Engineer: The target is a capsular polysaccharide synthesis protein from Enterobacteriaceae, possibly just one domain of it: VVYEPKNNVNPNVIWTAWFQGIDAAPSLVKICIESFSKLKGYDVIIITLKNYNQYVTLPQEIIDKFNNGIIGYTAFSEIIRIELLSIYGGIWMDSTVYIHKAIEETLLEKEFLTLKGVEKLRPGKHLGLIPVYFIGCESNYPPILKVRDYLLSYWIHNDKQIDYFLIDYCFKLVVCNDADFSRYMNAHPLNGIDRFKLIELMNTPYNEIIKNEIDKCNCGAFKLSNKYKLKTRSSKGKDTFWGHILKHRAL

The starting binder is a 69-residue minibinder: MVEPDWDLDEDNLTPSQQRFFDEADRLYDQNLAGEITLAQFIAALPQAGERHGTLNLVPRGFFRLFDRF

The predicted pose of the binder on its target:
Amino acid sequence: VVYEPKNNVNPNVIWTAWFQGIDAAPSLVKICIESFSKLKGYDVIIITLKNYNQYVTLPQEIIDKFNNGIIGYTAFSEIIRIELLSIYGGIWMDSTVYIHKAIEETLLEKEFLTLKGVEKLRPGKHLGLIPVYFIGCESNYPPILKVRDYLLSYWIHNDKQIDYFLIDYCFKLVVCNDADFSRYMNAHPLNGIDRFKLIELMNTPYNEIIKNEIDKCNCGAFKLSNKYKLKTRSSKGKDTFWGHILKHRAL
Amino acid sequence: MVEPDWDLDEDNLTPSQQRFFDEADRLYDQNLAGEITLAQFIAALPQAGERHGTLNLVPRGFFRLFDRF
Repeated sequence: VVYEPKNNVNPNVIWTAWFQGIDAAPSLVKICIESFSKLKGYDVIIITLKNYNQYVTLPQEIIDKFNNGIIGYTAFSEIIRIELLSIYGGIWMDSTVYIHKAIEETLLEKEFLTLKGVEKLRPGKHLGLIPVYFIGCESNYPPILKVRDYLLSYWIHNDKQIDYFLIDYCFKLVVCNDADFSRYMNAHPLNGIDRFKLIELMNTPYNEIIKNEIDKCNCGAFKLSNKYKLKTRSSKGKDTFWGHILKHRAL
Repeated sequence: MVEPDWDLDEDNLTPSQQRFFDEADRLYDQNLAGEITLAQFIAALPQAGERHGTLNLVPRGFFRLFDRF
């Protein structure tokens, strides 16, 4: 199935979301979204509850389930994410992804890109092969269309989320059932090994030696979180990495 | 949200748990035979979990499918 766009969107687009609108977003989210400008030539579109329907048309049953609290905010954003990628392609980034360095053009030109790490989806620990908070792909990319089909089928027919990592199950099913995509993912670079290194350092004292180690990571993008208590000062009164980032609006 | 039961001893199932996995096996076989799509399977497995009171076992059903590929 080929999906027609509702809107004229540059193929070089970064999709992100903050449903209440960027003006109300925490500083961490604002700084992360600002960092997306490191990807030159990309338009940034911030999805909200007021604008998502300008870009995608969701089945009314899905909208009703969201409005009635059956589908939560995270799950709703995942449905929108997959719809946007299916129709327009581009790069989805969670609003807590921080782009420290420009991503190599050869990676950005790939038909499918994520922050591939070594963690595997397994019982009781649902770190997916494909981190869904960073997904770049072509418009109408067939593996993404399959994920879309699976995710929509689930939510149309079911009212309870059986696991926090439902979308990861959908991606795993595509990897398992599509030999071409499986081969592609096996060949995909291990470009996300250090994707959590910065969040682990946020409350530690800033120093240039550790900063230089961050500069050497083979990942241009880091996954942060607005759910942790971030401190601007260490116990010794020095700026933390978060304090440094907040003060300078960049690492 | 339902919490998955990763501690279940699959060698010692209750009758309703056994019926769930029997239905999951039928769904797997129907998919392999081309009688249902994976999209239909993904929708049907949690419905089976709800019918048998075993929604907490549905993630195990998905992992059984992952192991077949």

Where does it sit?

Analyst: The structures are models, and every gain, loss or tie in binding is a computational judgment, not a measurement. Binder helices 2 and 3 cover a largely hydrophobic target patch including Tyr150, Tyr154, Tyr169 and Leu173. The binder's N-terminal loop follows the target loop from Gln161 to Tyr164.

Engineer: With the start as our reference, do the binder mutations L38P and L55M leave predicted binding intact?

Analyst: No, they impair it severely. In helix 2, Pro38 keeps target Tyr150 but trades Asn177 for Leu173. In helix 3, Met55 adds target Ile162 to Lys160. The binder also docks differently, so these are more than local changes.

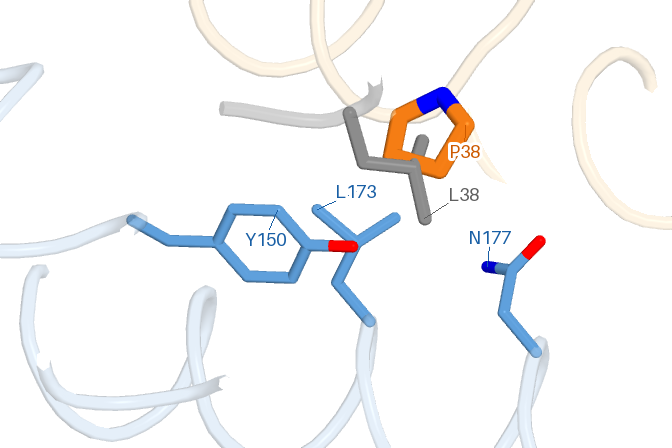
L38P beside target Tyr150, Leu173 and Asn177, with the old side chain gray, the new one orange and target residues blue. Dashes in these pictures mark polar contacts in a single prediction; the text counts only contacts that most of the models share.

Engineer: Does L38P with F63V outperform the reference?

Analyst: No, it is predicted to underperform badly, again in another orientation. Pro38 adds target Leu173. In helix 3, Phe63 rests against target Leu121, Arg122, Pro123 and Tyr169, whereas the smaller valine finds no lasting partner.

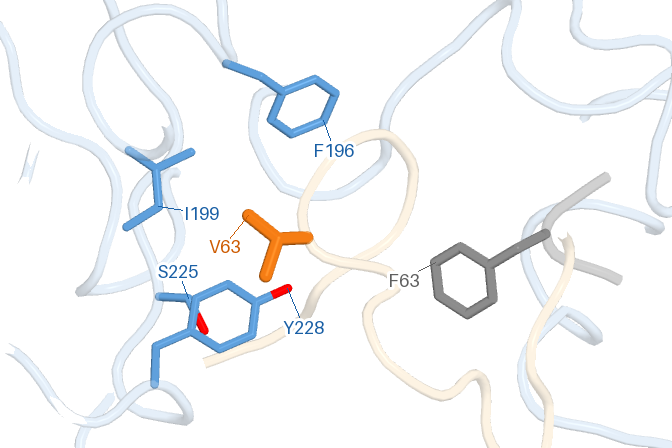
F63V, with the old binder superimposed on the new pose, and target Phe196, Ile199, Ser225 and Tyr228.

Engineer: Do L38I and A43M improve recognition?

Analyst: No, predicted recognition worsens sharply, and no reliable complex emerges. Ala43 in helix 2 nestles against target His157, with a backbone hydrogen bond to Asn158. Methionine may be too long there, though branching at position 38 could also contribute.

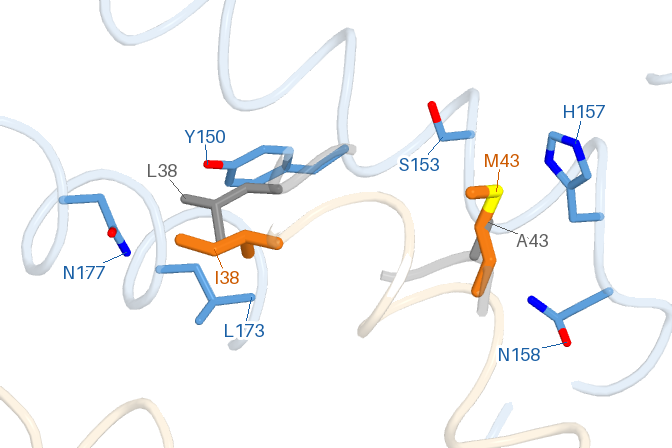
A43M and L38I with target Tyr150, Ser153, His157, Asn158, Leu173 and Asn177.

Engineer: Do L38P, H52N and P59A make the association less stable?

Analyst: No, computed stability is about the same, so the reference stands. Pro38 gains target Leu173, while position 52 in helix 2 stays off the interface. In helix 3, Ala59 only grazes target Ile162 and Tyr169, which proline contacts firmly. Proline at 38 is apparently tolerable in some combinations.

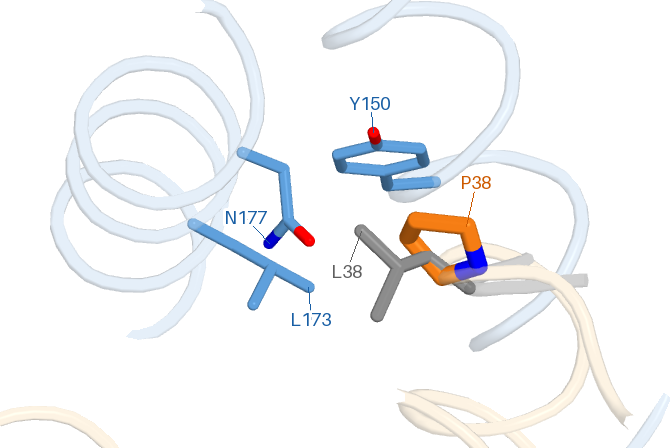
L38P with target Tyr150, Leu173 and Asn177.

Engineer: What would you anticipate from P59A with F63V?

Analyst: A predicted improvement, making this the new reference. Ala59 sits against target Asp163 and Tyr169, Val63 just brushes His126 and Tyr169, and binder Val2 gains target Ile162. Alanine suits a helix, and two smaller side chains may let helix 3 settle better. Neither mutation helped in its earlier combination, so neither earns sole credit.

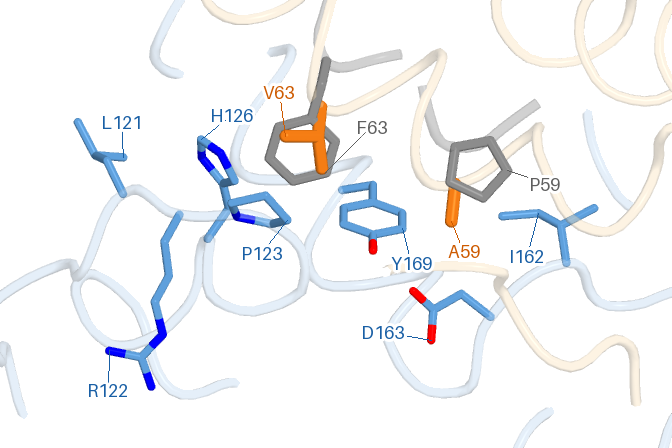
F63V and P59A with target Leu121, Arg122, Pro123, His126, Ile162, Asp163 and Tyr169.

Engineer: Would dropping P4D with L55I from the panel mean missing a better binder?

Analyst: No, predicted binding declines steeply. Binder Pro4 lies against target Asp163, and aspartate loses that contact, plausibly through charge repulsion. Binder Met1 also lets go of target Gln161, Asp163 and Tyr164. Position 55 is marginal with either side chain.

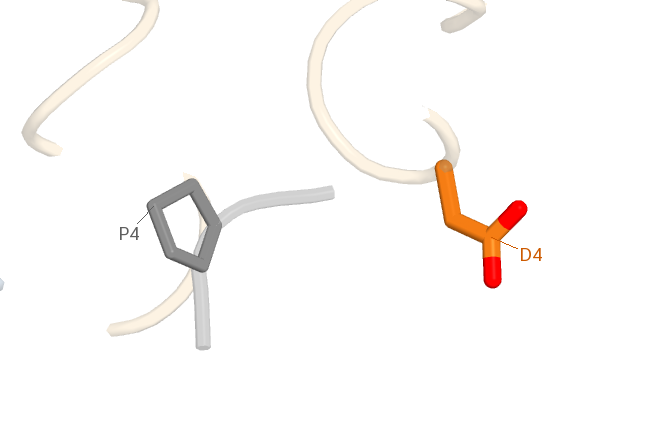
P4D, with the old binder superimposed on the new pose and no target residue near enough to draw.

Engineer: Do A43N and F62N leave binding intact?

Analyst: No, the prediction is much poorer, with no trustworthy pose. Asparagine may crowd the space Ala43 occupies beside target His157. It also replaces Phe62, in helix 3, with a polar group poorly suited to target Ile162.

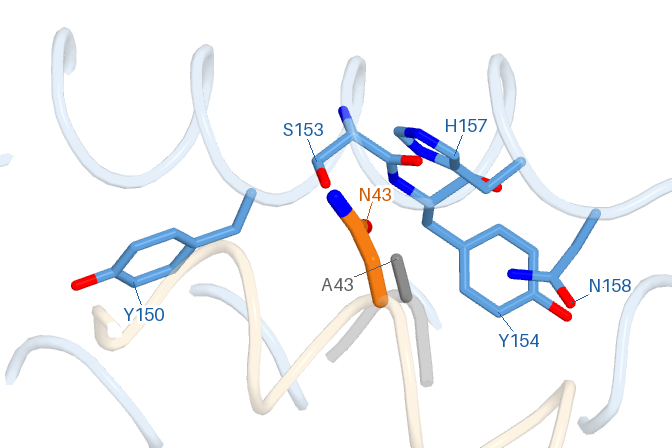
A43N, superimposed on the earlier pose, with target Tyr150, Ser153, Tyr154, His157 and Asn158.

Engineer: Is it correct that Q40Y, I42Y and V63A together outperform the reference?

Analyst: Incorrect; the variant is predicted to fall far short. In helix 2, Tyr40 skims target Ser153, as glutamine does. Ile42 meets target Tyr150 and Leu173; tyrosine also reaches Tyr154, Tyr169 and Cys170 and hydrogen-bonds to the Leu166 backbone. Ala63 loses valine's light touch. The added contacts don't explain the decline, though burying a bulky, polar-tipped ring may be costly.

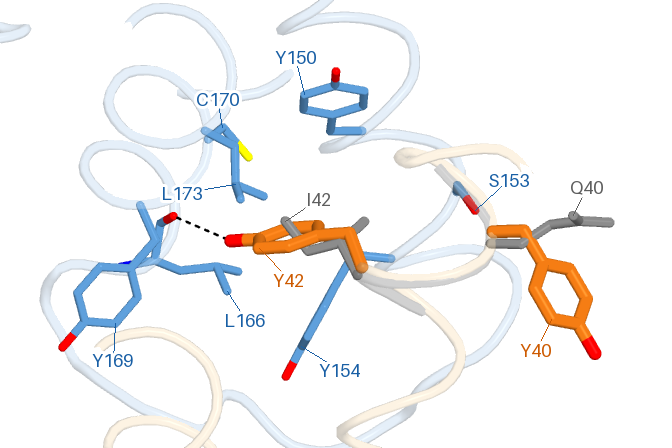
I42Y and Q40Y with target Tyr150, Ser153, Tyr154, Leu166, Tyr169, Cys170 and Leu173.

Engineer: Do V2H and V58I confer better recognition?

Analyst: No, modelled recognition is far worse, and the placement is uncertain. Binder Val2 pairs its backbone with target Gln161, and both it and Val58 in helix 3 touch target Ile162. Larger side chains may overfill that shared space.

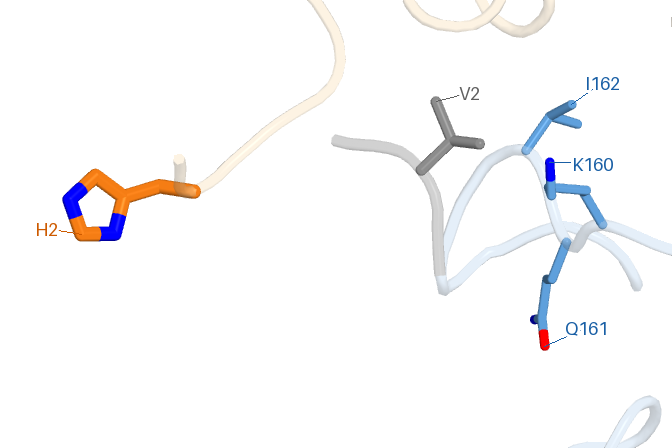
V2H, superimposed on the earlier pose, with target Lys160, Gln161 and Ile162.

Engineer: Do L38P, A44R and T54Q destabilize the association?

Analyst: No, it is predicted to become more stable, and this variant becomes the reference. Pro38 keeps leucine's target partners, Tyr150 and Asn177, and binder Trp6 gains target Lys125. Arg44 in helix 2 and Gln54 in the following loop make no lasting target contact. The contacts explain little; an effect on the binder's own fold is possible, as proline often suits a helix's start.

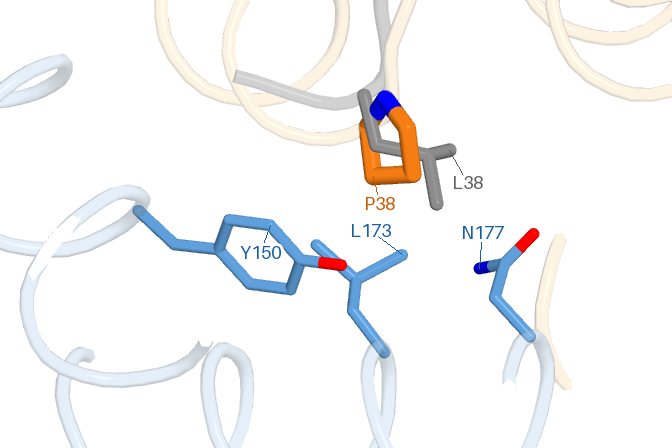
L38P with target Tyr150, Leu173 and Asn177.

Engineer: What outcome would you expect from F62Y with F66H?

Analyst: A computed decline. Tyr62 preserves the contacts with target Ile162 and Tyr169. One turn along helix 3, His66 keeps target Lys172 and gains Cys176, but loses Tyr169 and Leu173. That patch probably prefers phenylalanine's larger, nonpolar ring, although the hydroxyl at 62 could also matter.

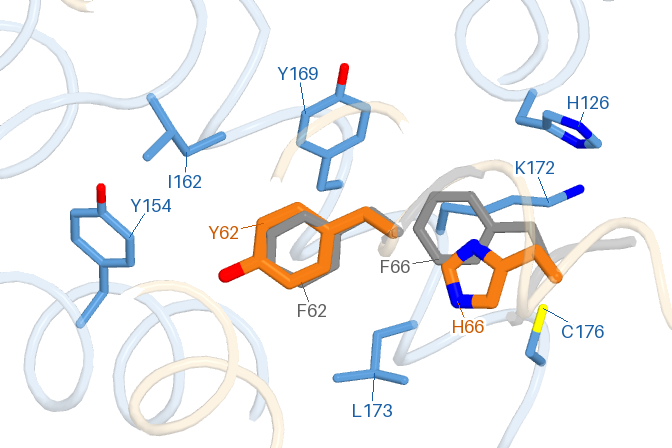
F66H and F62Y with target His126, Tyr154, Ile162, Tyr169, Lys172, Leu173 and Cys176.

Engineer: If I drop the Q47L, A59Q and F69M variant, do I miss a better binder?

Analyst: No, it is expected to bind far less well. Leucine cannot make the hydrogen bond from Gln47, in helix 2, to the target's His157 backbone. Gln59 only grazes target Asp163 and Tyr169, while terminal Met69 retains target Cys176. The binder shifts, and its Val2 and Pro4 lose target Ile162 and Asp163, respectively.

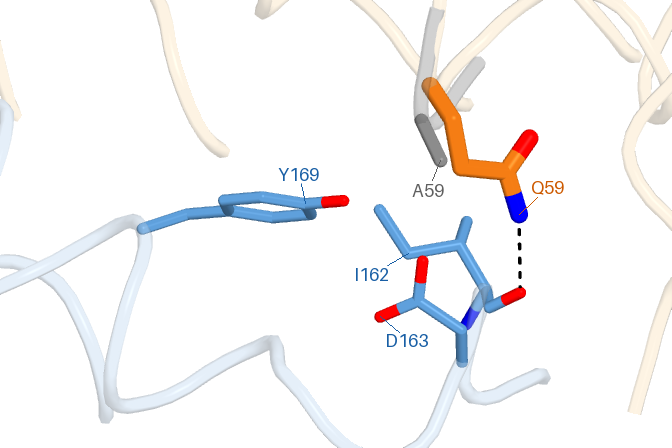
A59Q with target Ile162, Asp163 and Tyr169.

Engineer: Does binding survive Y28I with L55M?

Analyst: No, it is heavily impaired in the prediction. Ile28 in helix 1 meets target Lys172 and Cys176, where tyrosine has no stable contact, and Met55 engages target Lys160, Gln161 and Ile162. These contacts belong to a different pose. Both variants containing Met55 reorient, which casts suspicion on it without isolating it.

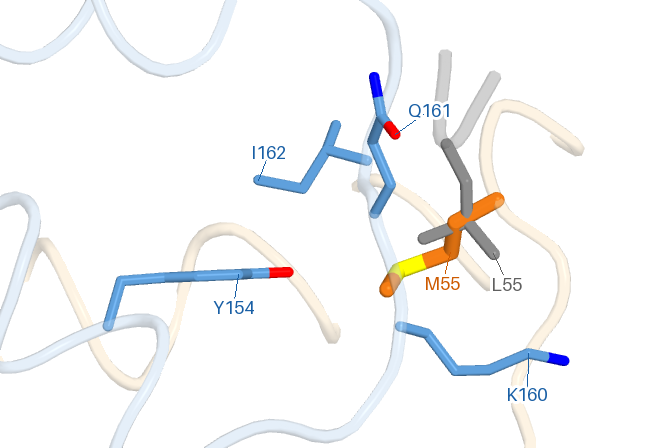
L55M, with the old binder superimposed on the new pose, and target Tyr154, Lys160, Gln161 and Ile162.

Engineer: Do A39E, F62M and F66I outperform the reference?

Analyst: No, the prediction has them underperforming. Glu39 in helix 2 keeps alanine's backbone hydrogen bond to target Ser153 but brings a negative charge near Asp149. Met62 loses target Ile162, and Ile66 loses Tyr169 and Leu173. Repulsion and thinner hydrophobic coverage are both plausible causes.

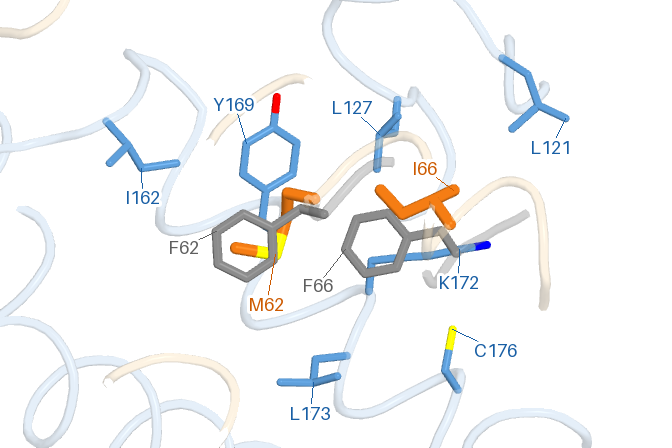
F66I and F62M with target Leu121, Leu127, Ile162, Tyr169, Lys172, Leu173 and Cys176.

Engineer: Does V2T with A43G improve recognition?

Analyst: No, predicted recognition deteriorates greatly. Both backbone hydrogen bonds survive, but Thr2 loses valine's packing against target Lys160 and Gln161, and Gly43 loses target His157. Backbone bonds seem insufficient without the nonpolar packing around them, and glycine may also loosen the helix.

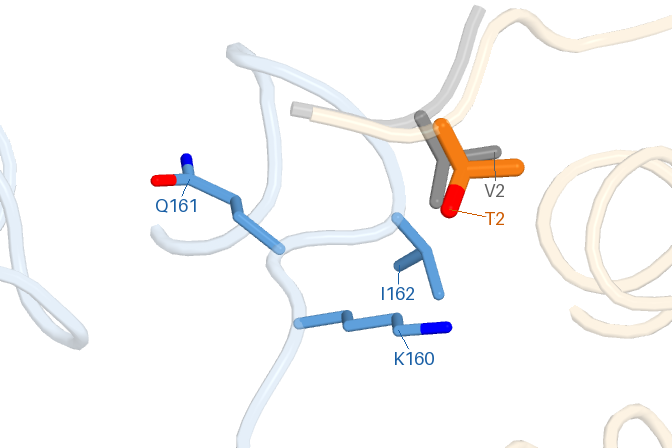
V2T with target Lys160, Gln161 and Ile162.

Engineer: Do A59R and V63Y make the association less stable?

Analyst: Yes, modelled stability falls. Arg59 forms a salt bridge with target Asp163 but gives up Tyr169. Tyr63 hydrogen-bonds to target His126, Tyr169 and the Arg122 backbone, where valine touches Lys125. Meanwhile binder Pro4 and Trp6 lose target Asp163 and Lys125, respectively, so the added bulk may displace the N-terminal loop.

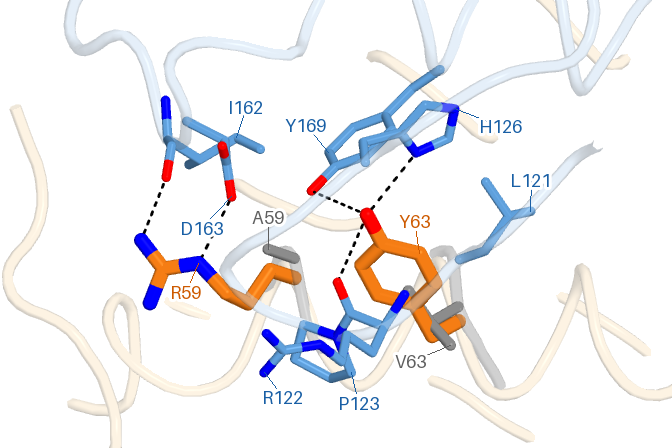
V63Y and A59R with target Leu121, Arg122, Pro123, His126, Ile162, Asp163 and Tyr169.

Engineer: What would you anticipate from N31W with F66I?

Analyst: A decline in predicted binding. In helix 1, Trp31 reaches target Leu173 and Asn177, where asparagine only brushes the latter. Ile66 again loses target Tyr169, and neighboring contacts rearrange. Every replacement of Phe66 so far gives up that tyrosine, suggesting the contact matters.

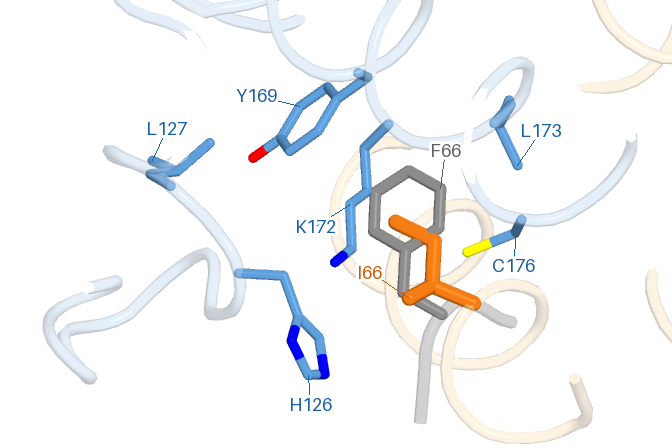
F66I with target His126, Leu127, Tyr169, Lys172, Leu173 and Cys176.

Engineer: Would omitting V2S, A39P and F62L mean missing a better binder?

Analyst: No, computed binding drops sharply. Ser2 loses the backbone pairing with target Gln161 and hardly engages that loop. Pro39 retains alanine's contacts and adds target Asp149, while Leu62 loses target Ile162. A weakened hold on that loop from two sides is a likely explanation.

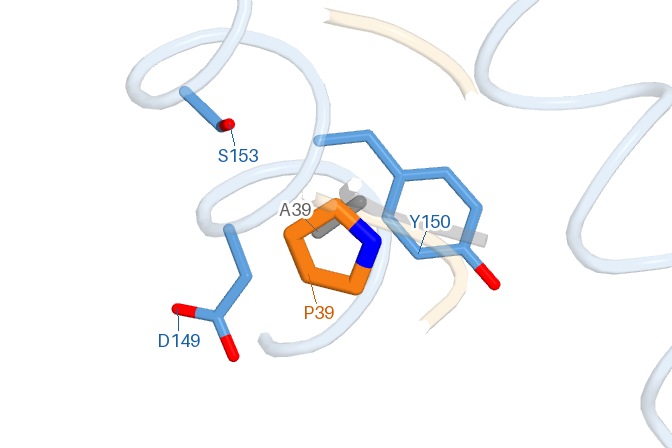
A39P with target Asp149, Tyr150 and Ser153.

Engineer: Which design is best overall?

Analyst: The one carrying P59A, F63V, L38P, A44R and T54Q. It is predicted to bind better than the start, with a confidently modelled interface: MVEPDWDLDEDNLTPSQQRFFDEADRLYDQNLAGEITPAQFIARLPQAGERHGQLNLVARGFVRLFDRF

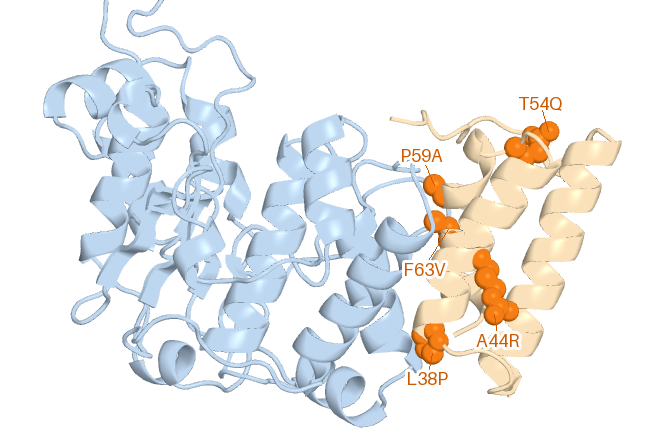
The final complex, with the target pale blue, the binder pale orange and side chains that differ from the start as orange spheres.

Engineer: So what does this target want from a binder?

Analyst: The predictions favor a close, mostly nonpolar fit, though mutations come in groups, so each preference is an inference. The binder's N-terminal loop should follow target Gln161 to Tyr164, with Val2 providing packing and a backbone hydrogen bond, and Pro4 against Asp163.

In helix 2, they favor proline or leucine at 38 and alanine at 39 against target Tyr150, and aliphatic Ile42 against Tyr150 and Leu173. Small Ala43 and hydrogen-bonding Gln47 suit target His157. In helix 3, Val58 and Phe62 cover target Ile162, Phe66 spans Tyr169, Lys172 and Leu173, and compact residues at 59 and 63 work as a pair.

They disfavor acidic residues near target Asp149 or Asp163, polar residues at binder position 2, resizing Ala43, and replacing Phe62 or Phe66. Above all, extra contacts from bulky side chains do not guarantee better predicted binding, especially when the binder shifts or its N-terminal loop loosens.